Scientist: Which surface does this minibinder cover on its target, a DUF3783 domain-containing protein from Blautia?

Target sequence: MIRRPNILYYNNGQTEKGKVLEKAARRMGFDFSPILPQNVLQTVGYLAKIKGFPPRKISMLENLPSIPVDVMVMCNFTDDNLNHLLRMMKNGELPSVALKAVLTSQNCFWTFAHLVKELEEEHRDFMDREEEK

Starting binder: SPMSRRSLEAFLEWAKDADPEILKVKLEMLAKKGELDEENKRKILEVMKGFSPEIAEVARKVLSQ

Predicted starting complex, target first:
């Protein structure tokens, strides 16, 4: 069984950016797994194919939330893998991604949509602190 | 870092239907990494009493250490 670094990517309609990111990920030896809009209410653990995360049964009463940006979740990354990827984005060798997270022992239980809301709230909290200066 | 309230809620939602053996592994991992403070443990024990007896027993066994 091979445990490879894997990038989960929600493209939010940015299809060409996603193609560039996928090519780069595969050249670096990473897997690349699109997150489809119909799957945003699944757990991150399920989307990352971690054992113990069966698909959630989505009620017909649950609405798919709007996610206004692209999002990347980095799974099974070493520190070196993460630093390399982030440096390429900062240097302009790869397009930057609006919201990024690392899969953790805690956030694997979150739905992807809930993870995105948390990332958005962290961004808002940062901007609020800057205004108080 | 201890789990936030939101992370704990997500964990408990996942655990409702979890395989007891897998739950044991995940709980042991969280405890080993220092991600369960005493408040988290108390809440897990309280909520899991309402789940299946097997789930409640796993929680008691792992978190009593």
């Amino acid at each position: 069984m091979i445990r490879r670094p894997n990038i989960l990517y929600y493209n939010n309609g940015q299809t060409e950016k996603g193609k560039v990111l996928e090519k780069a990920a595969r050249r670096m030896g990473f897997d690349f797994s699109p997150i489809l809009p119909q799957n945003v209410l699944q757990t991150v653990g399920y989307l990352a194919k971690i054992k113990g995360f069966p698909p959630r049964k989505i009620s017909m009463l649950e609405n798919l939330p709007s996610i206004p940006v692209d999002v990347m979740v980095m799974c099974n990354f070493t520190d070196d893998n993460l630093n390399h990827l982030l440096r390429m984005m900062k240097n302009g060798e790869l397009p930057s991604v609006a919201l990024k997270a690392v899969l953790t022992s805690q956030n694997c239980f979150w739905t992807f949509a809930h993870l995105v809301k948390e990332l958005e709230e962290e961004h808002r909290d940062f901007m609020d602190r800057e205004e108080e200066k | 870092s201890p789990m936030s309230r939101r992370s704990l809620e997500a964990f408990l939602e996942w655990a409702k239907d979890a395989d007891p053996e897998i739950l044991k592994v995940k709980l042991e991992m969280l405890a080993k990494k220092g991600e369960l403070d005493e408040e988290n443990k108390r809440k897990i024990l309280e909520v899991m009493k309402g789940f299946s007896p097997e789930i409640a027993e796993v929680a008691r066994k792992v978190l009593s250490q």

Colleague: It covers a loop from Ile50 to Phe53 and a partly helical stretch including Ser105, Gln106, Phe109 and Trp110, a patch mixing aromatic rings with polar groups. Nearby, binder Arg6 forms salt bridges with target Glu118 and Glu121. All the structures and outcomes here are computed predictions, untested by experiment.

Scientist: What does S7M do, in the binder's first helix?

Colleague: It is predicted to bind far worse than the start. Ser7 rests against target Gln106 and Trp110 and hydrogen-bonds to them. With methionine, the binder cannot be placed reliably, perhaps because the side chain is too long and lacks a hydroxyl.

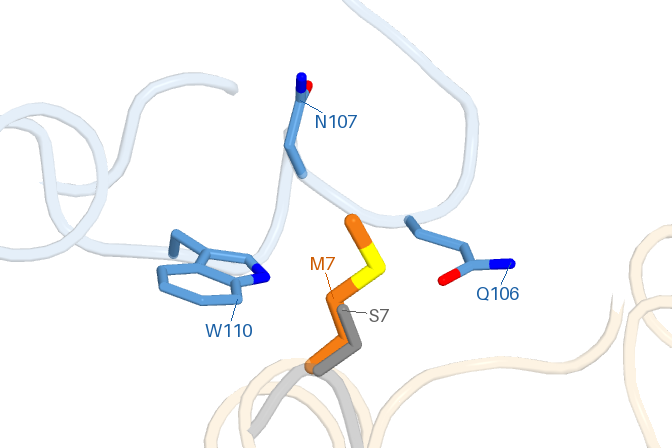
S7M laid onto the earlier pose, with the old side chain gray, the new one orange, and target Gln106, Asn107 and Trp110 blue. Dashes in these pictures mark polar contacts in a single prediction; some don't hold up in repeat predictions, and the text doesn't count them.

Scientist: And S7T?

Colleague: Computed binding goes up, so this becomes the best design so far. Thr7 keeps the hydrogen bond to target Trp110 and the packing on Gln106, though not the bond to it. Binder Arg6 gains contact with target His114, while binder Lys26 loses its bond to the target's Lys51 backbone and binder Leu30 eases off target Ser105. Threonine may fit more snugly by adding a methyl while retaining a hydroxyl.

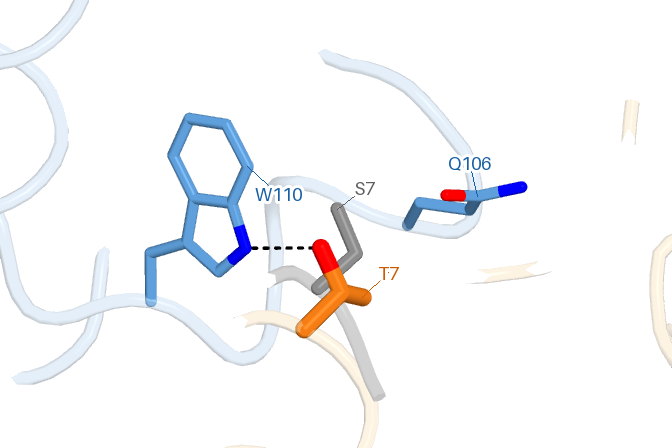
S7T with target Gln106 and Trp110.

Scientist: With Thr7 in place, how does W14F fare?

Colleague: It scores below the best design so far. Phenylalanine still lies against target Phe53 and Phe109, but lacks the ring NH that bonds to the Gly52 backbone. That loss probably outweighs the contacts gained by binder Lys26 and Leu30, and Trp14 stays.

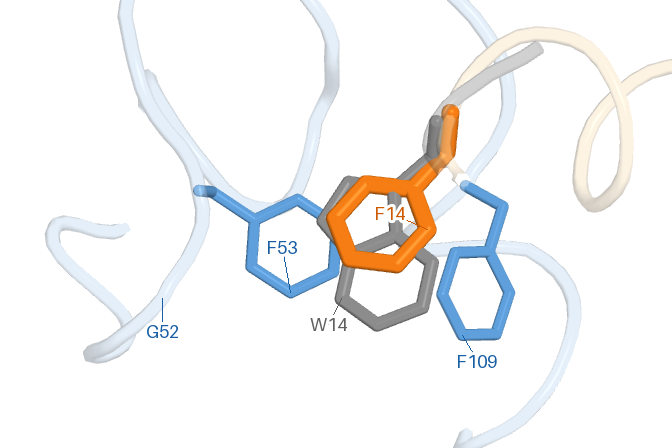
W14F with target Gly52, Phe53 and Phe109.

Scientist: What about F11Y, a turn earlier in that helix?

Colleague: Predicted affinity is much lower. Binder Phe11 presses against target Phe109, whereas the tyrosine variant has no dependable binding arrangement. The added hydroxyl may be hard to accommodate at this nonpolar contact.

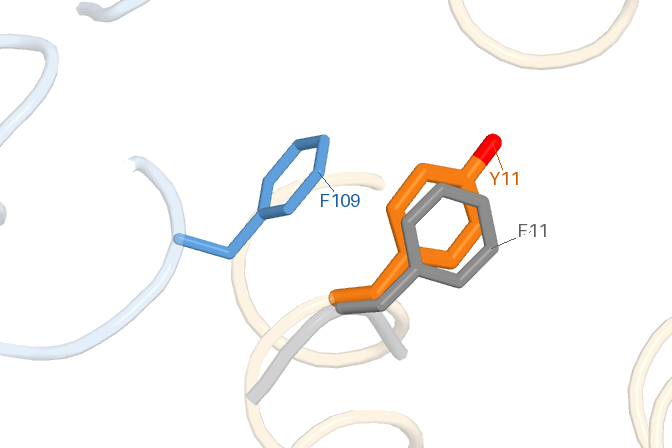
F11Y beside target Phe109.

Scientist: What happens with L30F, in the second helix?

Colleague: It is inferior by the score, so leucine remains. Leu30 only grazes target Ser105 and Phe109, and phenylalanine packs against them. However, binder Ser1 and Met3 lose their contacts with target Gln106, and binder Glu35 loses its hydrogen bond to Ser105. The larger ring may gain local packing by disturbing the fit elsewhere.

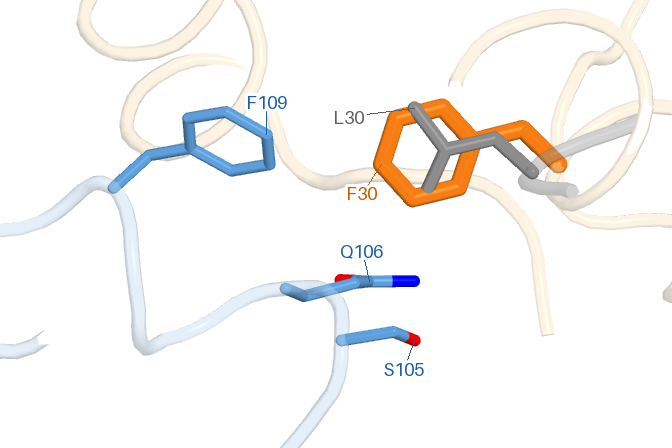
L30F with target Ser105, Gln106 and Phe109.

Scientist: Back at position 11, what does F11W give?

Colleague: Computed binding drops sharply. Where phenylalanine meets target Phe109, tryptophan leaves the binder's placement uncertain. Being aromatic is apparently not enough, and the double ring may be too bulky.

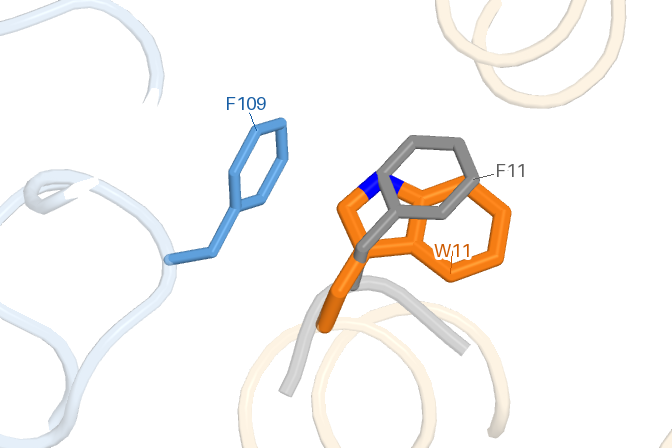
F11W beside target Phe109.

Scientist: How about the loop replacement E35K?

Colleague: That scores far below the best design so far. Binder Glu35 hydrogen-bonds to target Ser105 and Gln106 and lies against the latter. The lysine variant has no trustworthy pose, plausibly because lysine's side chain cannot accept hydrogen bonds as a carboxylate does.

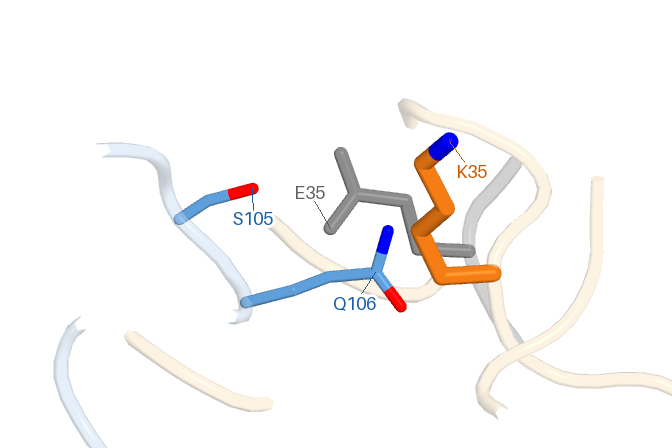
E35K with target Ser105 and Gln106.

Scientist: And E35Y?

Colleague: It is predicted to bind worse. Tyrosine preserves the packing against target Gln106 but not glutamate's hydrogen bonds. The backbone bond from binder Ser1 to Gln106 also goes, as does binder Arg6's contact with target His114.

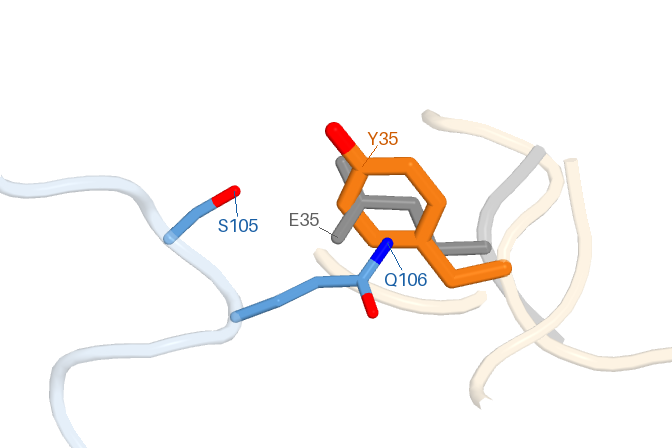
E35Y with target Ser105 and Gln106.

Scientist: What about a smaller side chain there, E35V?

Colleague: Predicted affinity is lower, and Glu35 stays. Valine touches target Gln106, and binder Lys33 now meets target Ser105, but the hydrogen bonds from binder positions 35 and 1 disappear. Packing alone seems a poor substitute on this polar part of the target.

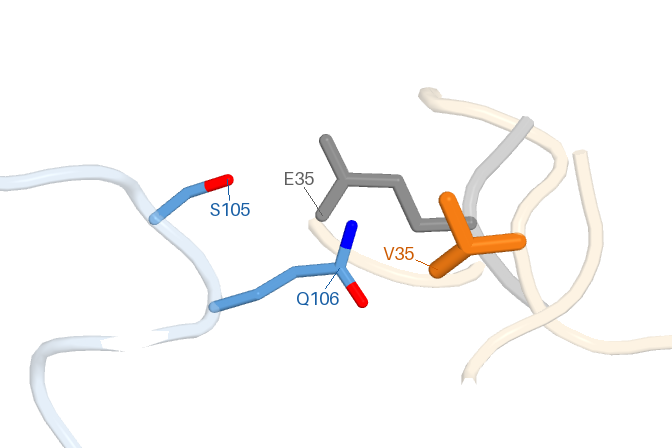
E35V with target Ser105 and Gln106.

Scientist: What does the step T7L do?

Colleague: It is far inferior by the score. Thr7 bonds to target Trp110 and nestles against Gln106, while leucine yields no reliable complex. Taken with methionine, this suggests a site suited to a small side chain bearing a hydroxyl.

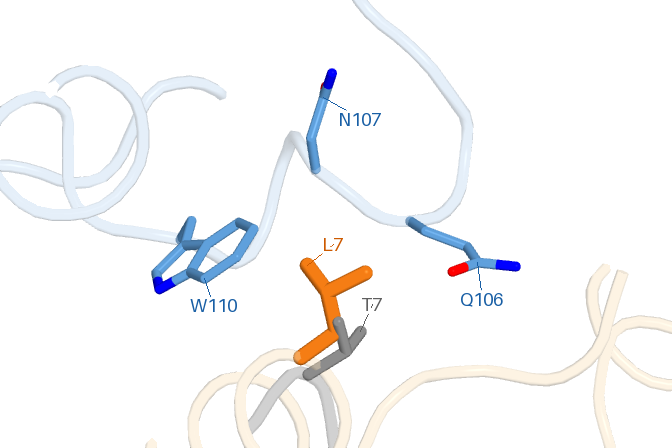
T7L with target Gln106, Asn107 and Trp110.

Scientist: How does F11A compare?

Colleague: It is predicted to bind much worse. Alanine removes the ring that meets target Phe109, and the pose becomes doubtful. Since smaller, larger and more polar replacements all fare badly, phenylalanine appears closely matched to this spot.

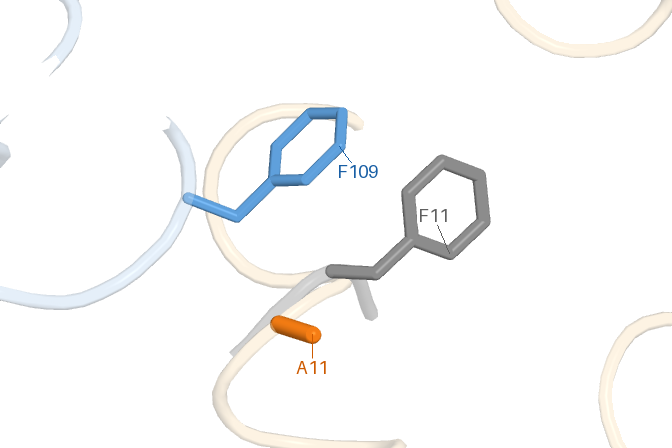
F11A laid onto the earlier pose, beside target Phe109.

Scientist: And P2D, near the binder's amino terminus?

Colleague: Computed binding goes down, so proline is retained. Pro2 only brushes target Gln106, yet the aspartate variant cannot be positioned with confidence. The contacts don't explain this, though proline's rigidity might help shape the loop.

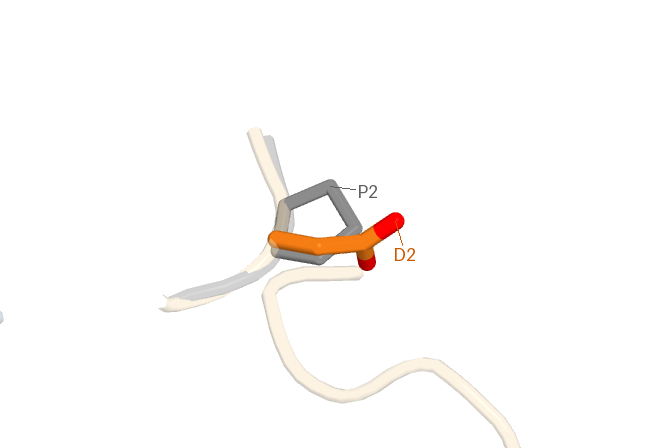
P2D, with no target residue close enough to be drawn.

Scientist: What comes of M29I, in the second helix?

Colleague: It is superior by the score, and Ile29 joins Thr7 in the best design so far. Old and new side chains alike only skim target Ser105, so the contacts offer no explanation for the gain.

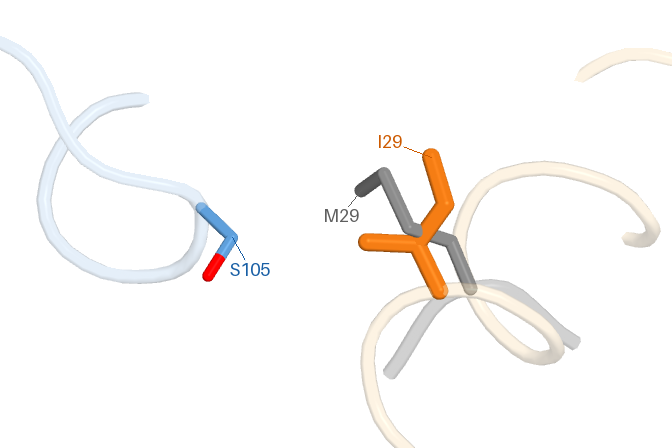
M29I near target Ser105.

Scientist: From that design, what does K33E do?

Colleague: Predicted affinity is far lower, and lysine stays. Lys33 hardly reaches target Ser105, but with glutamate the binding arrangement is unresolved. So slight a contact doesn't account for that. Repulsion from the binder's own Glu35 is one possibility.

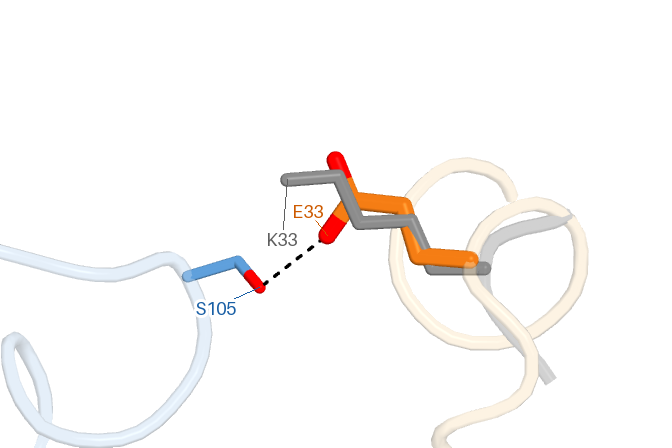
K33E near target Ser105.

Scientist: And K26Q, in the same helix?

Colleague: It is predicted to bind far better, and is carried forward. Lys26 at this stage makes only glancing contact with target Ile50, Phe53 and Phe109, whereas glutamine settles against Phe53 and Phe109. A neutral amide is probably easier to bury beside these rings than a charged amine.

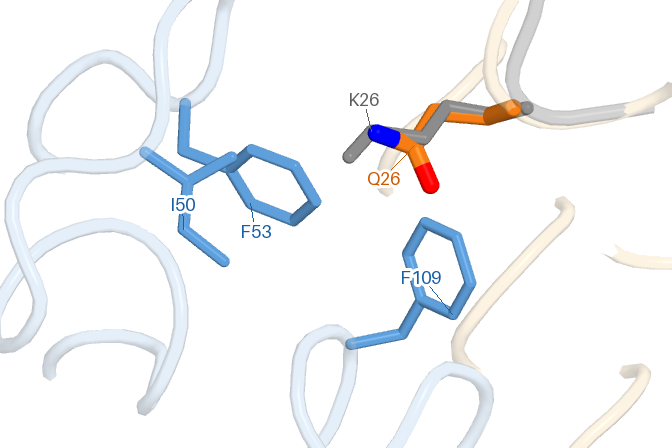
K26Q with target Ile50, Phe53 and Phe109.

Scientist: What about S1I?

Colleague: Computed binding is essentially unchanged, and serine is kept. Either residue hydrogen-bonds to target Gln106 through its backbone, which may be why the side chain matters little.

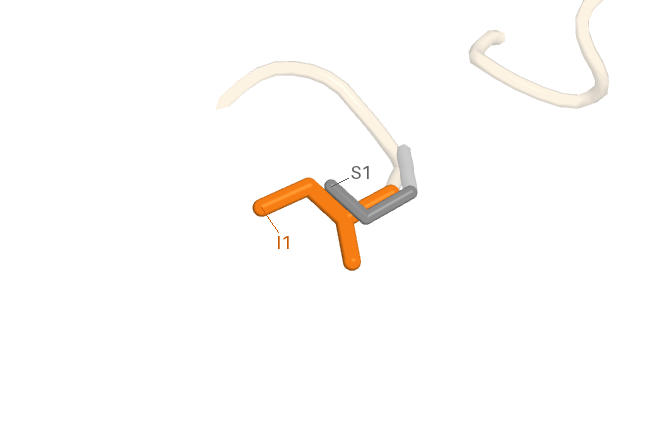
S1I, with no target residue near enough to be drawn.

Scientist: How does E35M fare?

Colleague: It scores far below the best design so far. Here Glu35 bonds to target Ser105 and leans on Gln106, while methionine leaves no convincing pose. Methionine has similar reach, so the missing carboxylate is the likely cause.

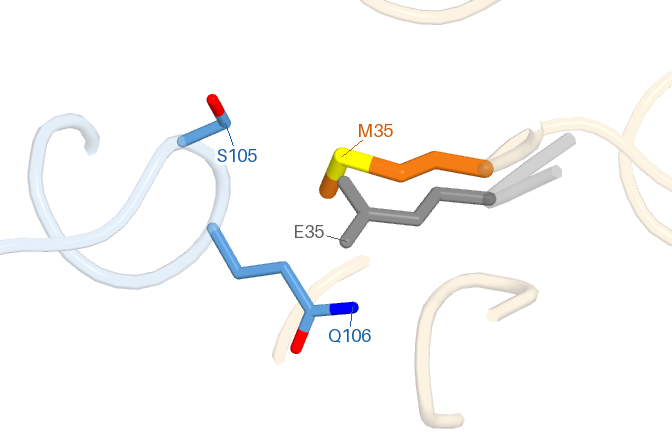
E35M with target Ser105 and Gln106.

Scientist: Which design is best overall?

Colleague: The one carrying S7T/K26Q/M29I. It is predicted to bind far better than the start, and its interface is modelled with confidence.

Final binder: SPMSRRTLEAFLEWAKDADPEILKVQLEILAKKGELDEENKRKILEVMKGFSPEIAEVARKVLSQ

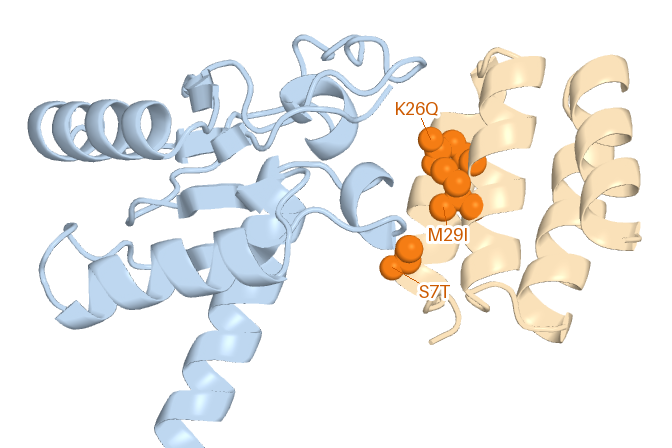
The whole final complex, with the target pale blue, the binder pale orange and the side chains from S7T/K26Q/M29I as orange spheres.

Scientist: So what does this target want from a binder?

Colleague: The predictions favor covering target Phe53 and Phe109 with uncharged side chains: phenylalanine at binder position 11, glutamine at 26, and tryptophan at 14, which also bonds to the target's Gly52 backbone. Alongside, they favor well-placed hydrogen-bonding groups, with a small threonine at 7 for target Trp110 and glutamate at 35 for target Ser105. Isoleucine is preferred to methionine at 29, for reasons that remain unclear.

They disfavor long nonpolar side chains at 7, changing the ring at 11 or 14, a bulky ring at 30, and giving up the carboxylate at 35. Acidic replacements at 2 and 33 also lower predicted affinity, even though those positions scarcely touch the target.